The target is a bacterial tyrosine specific protein phosphatases domain-containing protein.

Target sequence: MDYNYLNFNWIIEGALAGAIGATDRNDLYYFKMQEIRSVVRLDENCISAEPWQLTELYEPVTAAEDLNGEQIHRITIFIEEQFEKWERPVVVTCGTGLERTGVILACYLVLVGHQAQSAINLIQDFRNGSLNTDSQKHIVFDYEKMLRSV

Starting binder sequence: NDEDDEDIEDLSEEDKAELAEILAEAEAKYGKYQKLLEELKKLKAQGDDSEEGQKRYAELMRQVKRAKRHFIVTADWYKLRVRLAKERRKQQ

Predicted starting complex, target first:
């Protein structure tokens, strides 16, 4: 099988990963071989994972800059529920697996207690090319402020 | 052929400083995890089987799991940074 191109890697080994989104059944089979059981799909042009017996959250967004705090929070809570309550490893995907995916992965780290800057640096190190614009970074900081607000 | 902590002595002062910061963060996260785990043990020992007691236990358990992941991710980040710094050193 020819699967090296999805840029798949774990952020939390066996729990949370990022990747290029699936466009055919072999891509979804690759996720299953990595023991993924749940997919966050951010790109409408990627195929749905549900026919392949994978749980899916479909939260389409055209660009990382269009993500808002309410949508981000729905996604990060879904991620936490999948592996805390259901023991399903999660992959977060978009078209390239870097921009929209990178923002979501960093925001999840903020949810669990990382400072926004540390979350950004960590995801940049794990997924080279992620979070490389000020707009993407500002979204992570804005999410952090939202979580700390009463 | 040691691939252990001795290899970081050859890294730049900037790399060593960044590694020290990540390590300190990991140690702090481990401490928070341990503190929450002790609180969870105390709450369980109280034996409050009421609906409210079960809700408090579930919420504290969620916090314990979050703190554990916070530590694990930071520890894995340290390991990744060490590998990346060693690779840069080999390219010199």
């Amino acid at each position: 099988m020819d699967y090296n191109y999805l840029n798949f890697n774990w952020i939390i080994e066996g729990a949370l990963a990022g990747a290029i989104g699936a466009t055919d059944r072999n891509d979804l089979y690759y996720f299953k071989m990595q023991e993924i059981r749940s997919v966050v799909r951010l790109d409408e042009n990627c195929i749905s994972a549900e026919p392949w017996q994978l749980t899916e959250l479909y939260e389409p967004v055209t660009a990382a800059e269009d993500l808002n705090g309410e949508q981000i929070h729905r996604i990060t809570i879904f991620i936490e529920e999948q592996f805390e309550k259901w023991e399903r490893p999660v992959v977060v995907t978009c078209g390239t697996g870097l921009e929209r995916t990178g923002v979501i992965l960093a925001c999840y780290l903020v949810l669990v207690g990382h400072q926004a800057q540390s979350a950004i640096n960590l995801i940049q190190d794990f997924r080279n090319g992620s979070l490389n614009t000020d707009s993407q970074k500002h979204i992570v900081f804005d999410y952090e402020k939202m979580l700390r607000s009463v | 052929n040691d691939e252990d902590d001795e290899d970081i002595e050859d890294l730049s002062e900037e790399d060593k400083a960044e590694l020290a910061e990540i390590l300190a963060e990991a140690e702090a996260k481990y401490g928070k995890y341990q503190k929450l785990l002790e609180e969870l043990k105390k709450l369980k020992a109280q034996g409050d089987d009421s609906e409210e007691g079960q809700k408090r236990y579930a919420e504290l358990m969620r916090q314990v799991k979050r703190a554990k992941r916070h530590f694990i991710v930071t520890a894995d980040w340290y390991k990744l940074r060490v590998r990346l710094a060693k690779e840069r050193r080999k390219q010199q």

All structures and binding outcomes here are computed predictions, and none has been measured.

## Variant 1: R66H/D76Y

Provided R66H/D76Y is present, the binder's predicted hold on the target loosens greatly. In the binder's second helix, R66 forms a salt bridge with target E80 and lies against L111 and V112, while D76 only grazes target F126. Histidine is shorter than arginine and mostly neutral, so it may lose the bridge, but the variant cannot be placed reliably enough to tell. The starting binder remains the working design.

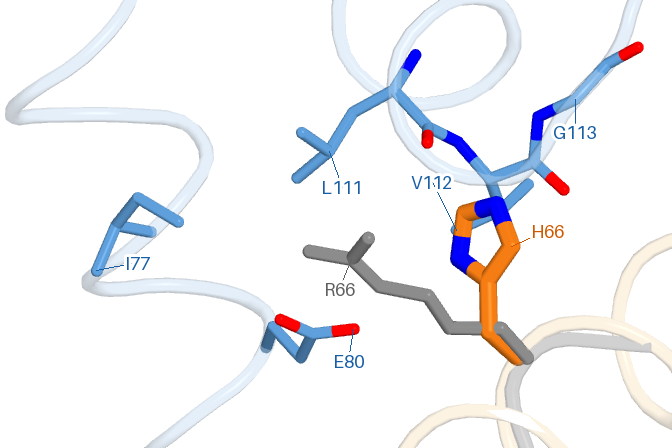
R66H overlaid on the earlier pose near target E80, L111 and V112, with the old side chain gray, the new one orange and target residues blue. These views use one predicted model apiece and draw its polar contacts as dashes; a bond that most other predictions lack is treated as absent in the text.

## Variant 2: W77R/K90A

Computed for W77R/K90A: much weaker binding, with no dependable pose. Binder W77 rests against target N121, L122, D125 and F126 and hydrogen bonds to D125. Arginine could pair with that aspartate, but lacks a compact ring to lay on this surface. Binder K90 has no steady contact, making position 77 the likelier cause.

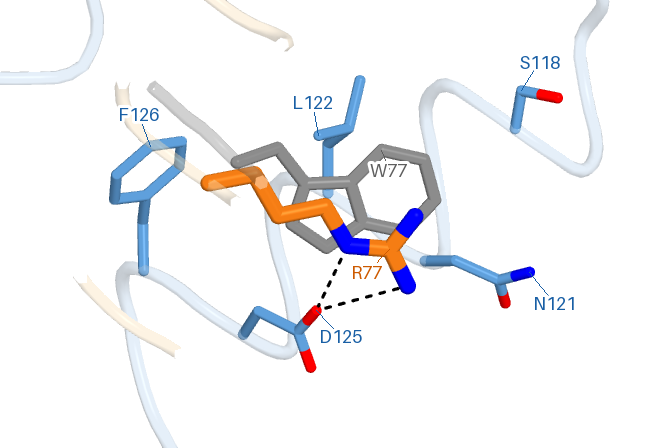
W77R beside target N121, L122, D125 and F126.

## Variant 3: R66A/R69K

R66A/R69K appears to impair predicted binding, and the pose becomes uncertain. Alanine cannot keep the binder's salt bridge to target E80. Binder R69 bridges to target E84 and touches I12 and F83; lysine preserves its charge but has less reach. Either change could contribute.

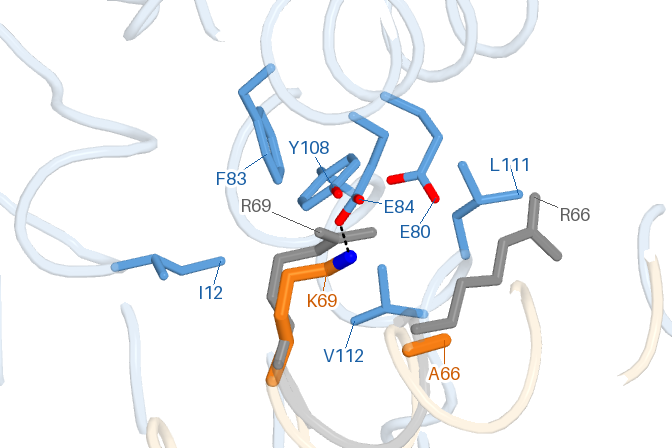
R66A and R69K near target I12, E80, F83 and E84.

## Variant 4: V73I/R81N

With V73I/R81N in place, the binder is predicted to underperform the working design. Binder V73 sits among target I12, L109 and L122, where an extra carbon may crowd the fit. Asparagine at binder position 81 removes the charge that pairs with target D125. No trustworthy pose emerges to test either explanation.

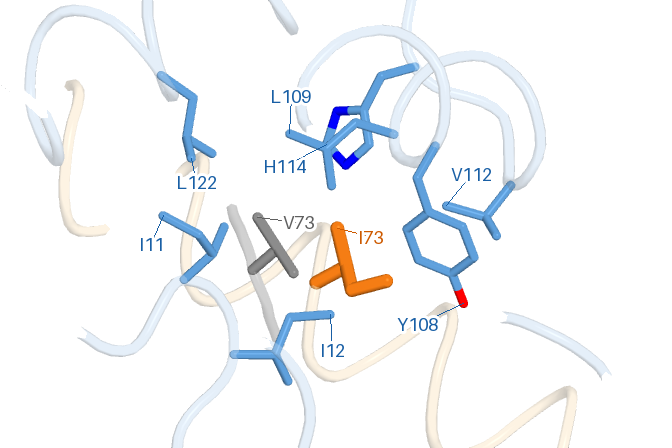
V73I among target I12, L109 and L122.

## Variant 5: R66M/R69H/V73A

According to the prediction, R66M/R69H/V73A binds far worse than the working design, without a clear pose. The binder gives up the arginines that pair with target E80 and E84, and alanine offers less surface to target I12, L109 and L122. These possible costs cannot be separated.

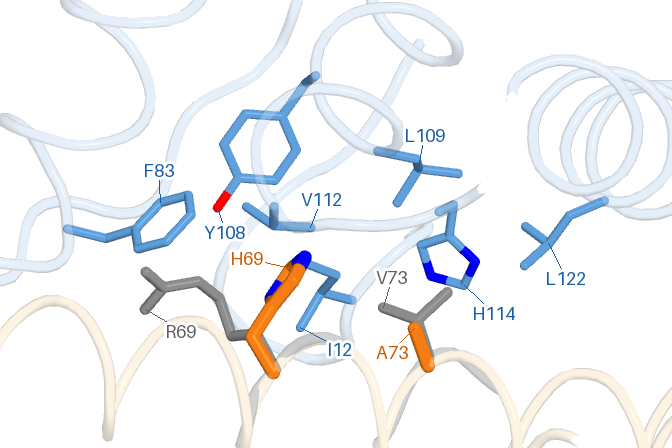
R69H and V73A overlaid on the earlier pose near target I12, F83, L109 and L122.

## Variant 6: L37E/E87Q

When introduced into this binder, L37E/E87Q improves predicted binding and gives the new working design. Neither position 37, in the first helix, nor 87, in the second, contacts the target steadily before or after. Elsewhere, binder R69 trades contact with target I12 for V112, and binder H70 loses its hydrogen bond to target H114. These shifts do not clearly explain the gain.

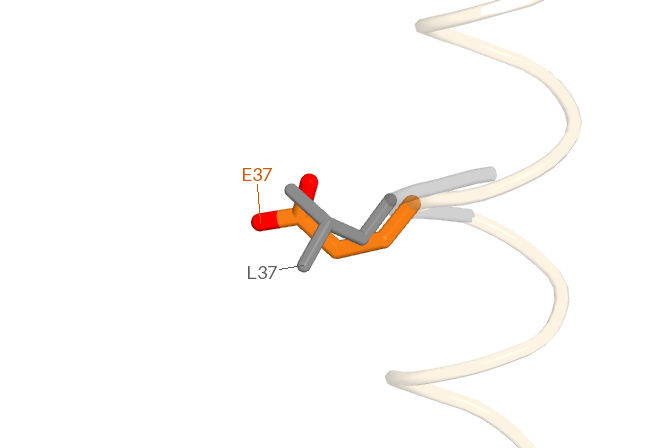
L37E, with no target residue close enough to be drawn.

## Variant 7: R62K/R81H

Provided R62K/R81H is present, the modelled hold on the target weakens sharply and the pose is unresolved. Binder R62 only brushes target E80, and lysine keeps its charge. The more suspect mutation is R81H, since a short, largely neutral histidine is a poor substitute in the salt bridge with target D125.

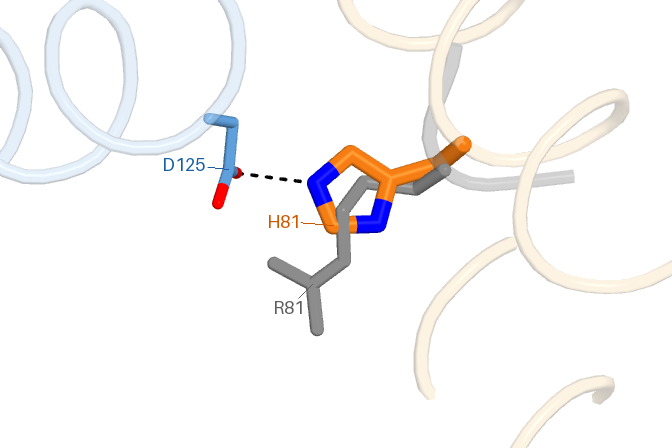
R81H beside target D125.

## Variant 8: E25L/W77L

Computed for E25L/W77L: far weaker binding and no reliable placement. E25, in the binder's first helix, makes only glancing contact with target S118. Leucine at 77 could still meet target L122 and F126, but has neither tryptophan's ring nor its hydrogen bond donor for D125. Hydrophobicity alone may be insufficient here.

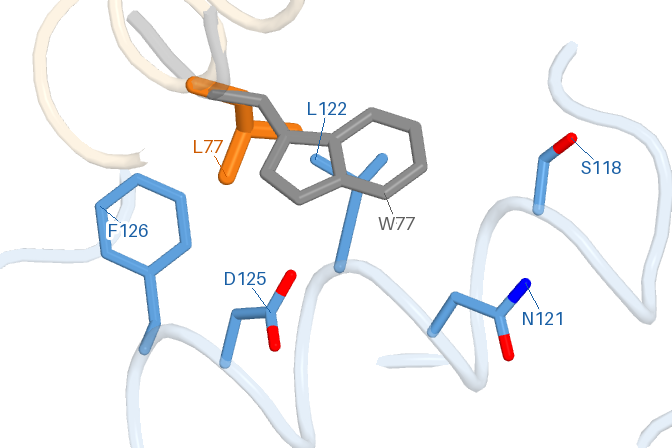
W77L overlaid on the earlier pose near target N121, L122, D125 and F126.

## Variant 9: K65W/R66V/H70K

K65W/R66V/H70K appears to impair predicted binding severely, leaving the pose in doubt. Binder K65 lies against target E84, R66 pairs with target E80, and H70 rests on the target loop at G113 and H114. The mutations remove positive charge beside both glutamates and swap the ring at the loop for a flexible chain, any of which could matter.

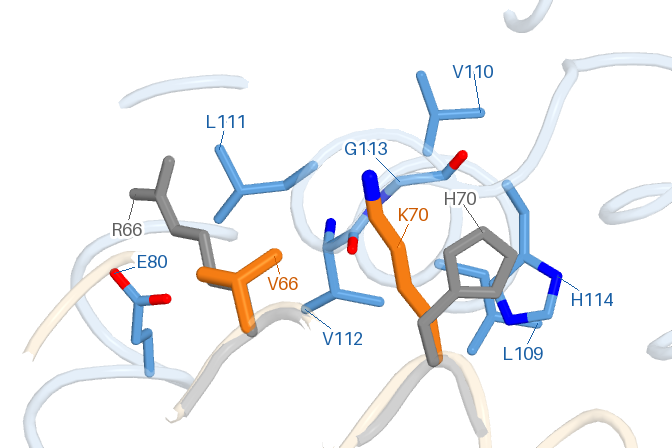
R66V and H70K overlaid on the earlier pose near target E80, V112, G113 and H114.

## Variant 10: R66L/R69Y/L80I

With R66L/R69Y/L80I in place, the binder is expected to fall far short of the working design, and it finds no convincing pose. Neither leucine nor tyrosine can form the salt bridges to target E80 and E84. Isoleucine also reshapes the binder side chain that meets target D125 and F126, so no single cause is established.

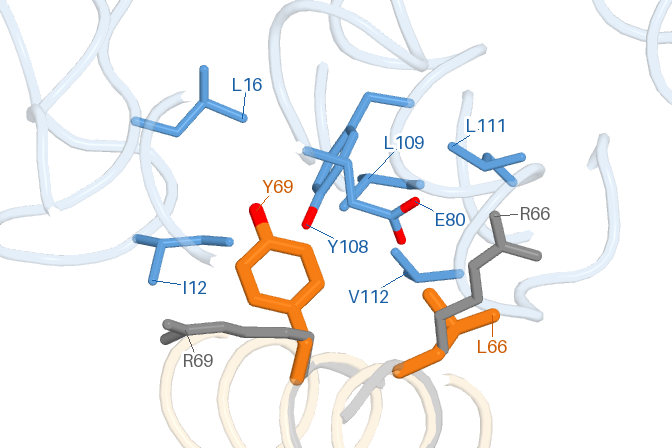
R66L and R69Y overlaid on the earlier pose near target E80, Y108, L111 and V112.

## Variant 11: R62S/V73L

According to the prediction, R62S/V73L binds much worse than the working design, with no settled pose. Binder V73 now contacts target I12, L109, H114 and L122, and the longer leucine may not fit among them. Serine also removes a positive charge near target E80, although binder R62 scarcely reaches that residue.

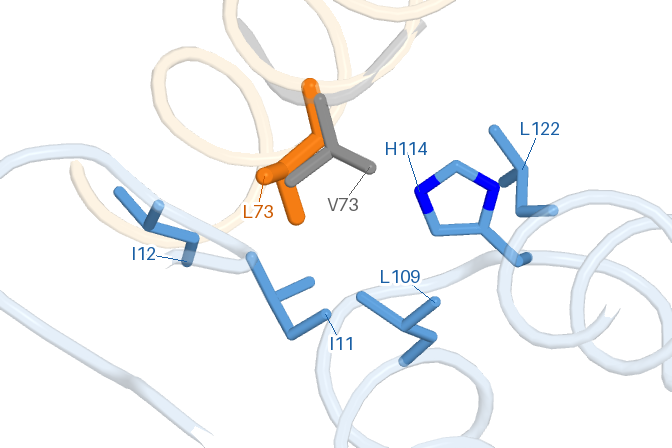
V73L overlaid on the earlier pose among target I12, L109, H114 and L122.

## Variant 12: R69V/V73M/R81H

When introduced into this binder, R69V/V73M/R81H greatly impairs predicted binding. The arginines bridging to target E84 and D125 are both replaced, and methionine adds length beside target I12 and L109. Crowding at binder position 73 would agree with the isoleucine and leucine variants, but the pose is too uncertain to show it.

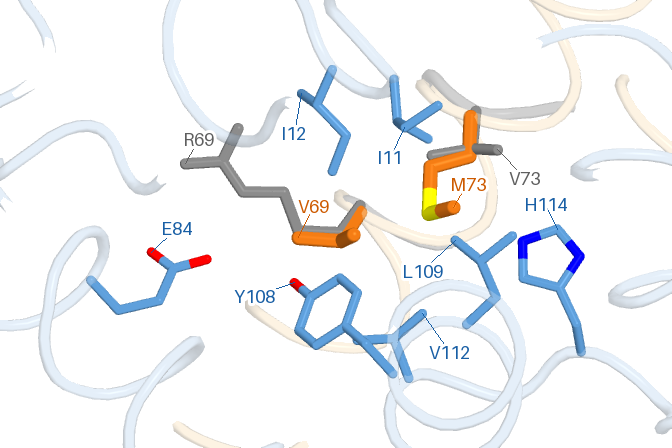
R69V and V73M overlaid on the earlier pose near target I12, E84, L109 and V112.

## Variant 13: R69I/V73T/W77H

Provided R69I/V73T/W77H is present, the predicted hold on the target tightens greatly, and this becomes the working design. Binder I69 gives up the salt bridge to target E84 but keeps contact with V112 and adds Y108, a nonpolar pairing suited to isoleucine. Binder T73, about the size of valine, stays against target I12 and L109, leaves L122, and gains a hydrogen bond to H114. Binder H77 loses target F126 but retains N121, L122 and the hydrogen bond to D125.

The new side chains plausibly match a surface where hydrophobic patches adjoin polar groups. Because they arrive together, none can be credited alone.

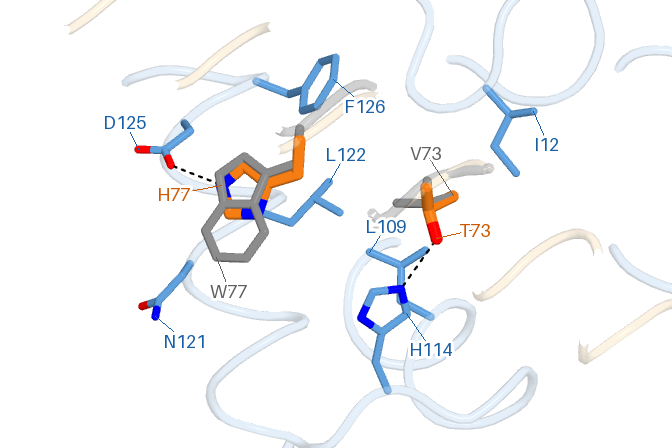
V73T and W77H near target I12, L109, H114, L122 and D125.

## Variant 14: E18D/L80Q

Computed for E18D/L80Q: essentially unaltered binding, so neither mutation is kept. Binder position 18 stays clear of the interface. Like leucine, binder Q80 touches target D125 and F126, and it adds a hydrogen bond to the D125 backbone. Meanwhile, binder I69 loses contact with target Y108. Position 80 seems to tolerate a polar side chain.

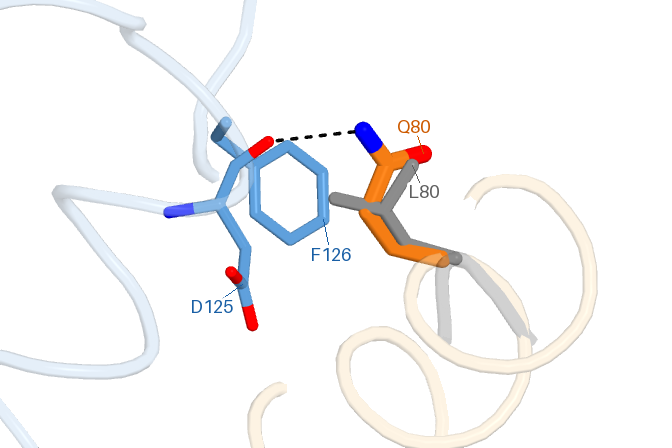
L80Q beside target D125 and F126.

## Variant 15: R66Q/I69V/D76Q

R66Q/I69V/D76Q appears to impair predicted binding substantially. Binder Q66 offers target E80 a hydrogen bond in place of the salt bridge and no longer meets L111 or V112. The smaller V69 keeps target V112 but loses Y108, while Q76 only skims the target. New interactions, including binder K65 bridging to target E84 and binder H70 bonding to the target G113 backbone, apparently fail to compensate.

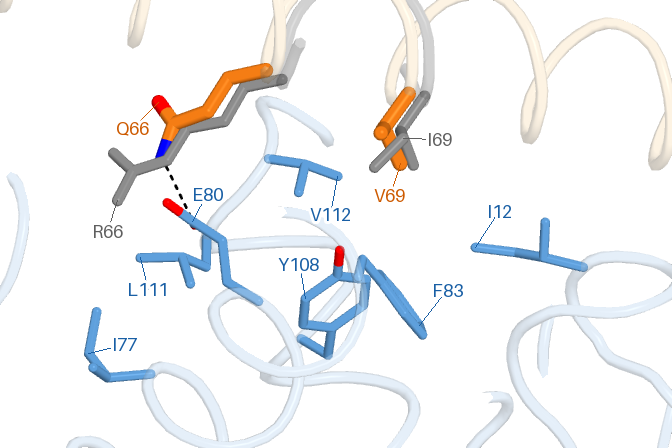
R66Q and I69V near target E80, Y108, L111 and V112.

## Variant 16: I72T/R81K

With I72T/R81K in place, the binder is predicted to roughly match the working design, which stays unchanged. Binder position 72 has no steady contact with either side chain. Lysine at 81 preserves the salt bridge to target D125, suggesting that charge is what counts there. Binder I69 again loses target Y108 at little apparent cost.

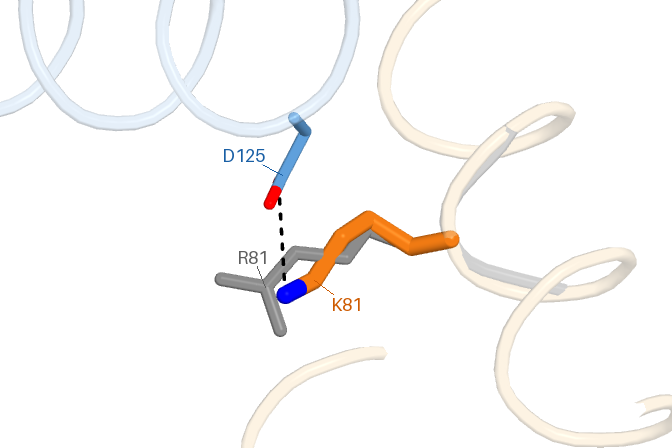
R81K beside target D125.

## Variant 17: R81K/L84M

According to the prediction, R81K/L84M binds about as well as the working design, and it is not carried forward. Binder K81 again pairs with target D125. Methionine at binder position 84 also reaches that aspartate, which leucine did not, but a nonpolar touch on a charged residue probably adds little.

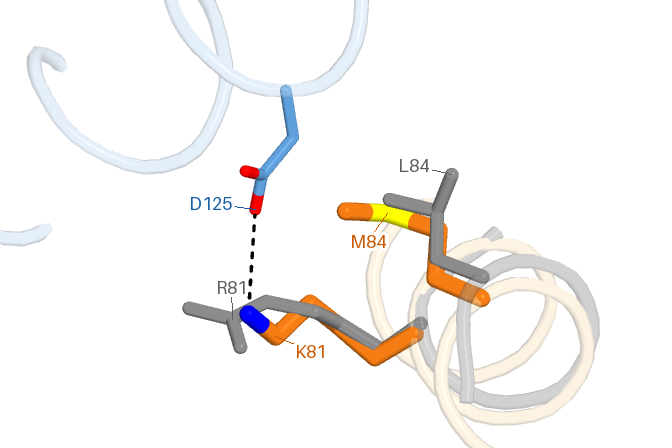
R81K and L84M beside target D125.

## Variant 18: R66K/I69N/H70N

When introduced into this binder, R66K/I69N/H70N impairs predicted binding. Binder K66 keeps target E80 and V112 but loses L111, and the polar N69 makes no steady contact. Binder N70 leaves target G113 and hydrogen bonds to the V112 backbone. Binder T73 also loses target I12 and L109, and binder K65 loses target E84. Although binder E25 and K29 gain hydrogen bonds to target S118 and H114, respectively, the lost hydrophobic contact probably outweighs them.

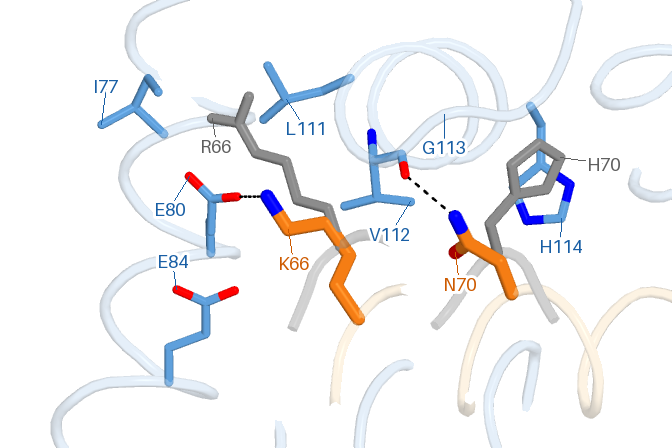
R66K and H70N near target E80, L111, V112, G113 and H114.

## What the target favors

The best design is variant 13, which carries L37E/R69I/V73T/W77H/E87Q. It has a confidently modelled interface and is predicted to bind far better than the starting binder.

Final binder sequence: NDEDDEDIEDLSEEDKAELAEILAEAEAKYGKYQKLEEELKKLKAQGDDSEEGQKRYAELMRQVKRAKIHFITTADHYKLRVRLAKQRRKQQ

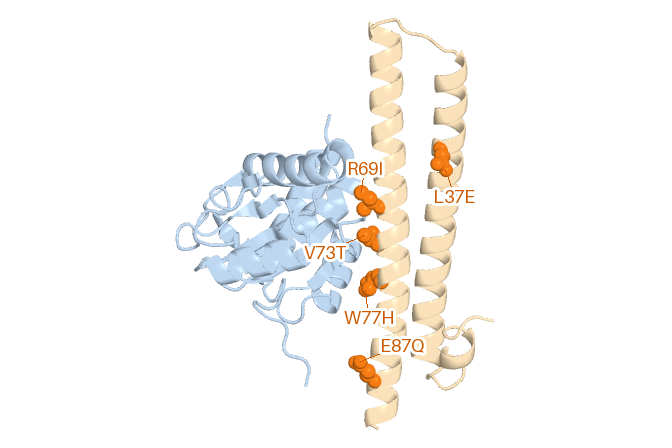
The final complex, with the target pale blue, the binder pale orange and side chains that differ from the start as orange spheres.

The predictions favor one face of the binder's second helix, with a positive charge toward each end of the contact. Arginine at 66 pairs with target E80 while covering L111 and V112; every variant replacing it fares worse, though always with other mutations. At 81, either arginine or lysine serves target D125.

Between them, the favored combination is isoleucine at 69 against target Y108 and V112, threonine at 73 against I12 and L109 with a hydrogen bond to H114, and histidine at 77 as a ring that hydrogen bonds to D125. Binder H70 rests on the target's G113 and H114 loop, and position 80 accepts leucine or glutamine.

The predictions argue against neutral residues at binder positions 66 and 81, side chains larger than valine at 73, and loss of the hydrogen-bonding ring at 77. They also caution against gaining hydrogen bonds at the expense of the central hydrophobic contacts.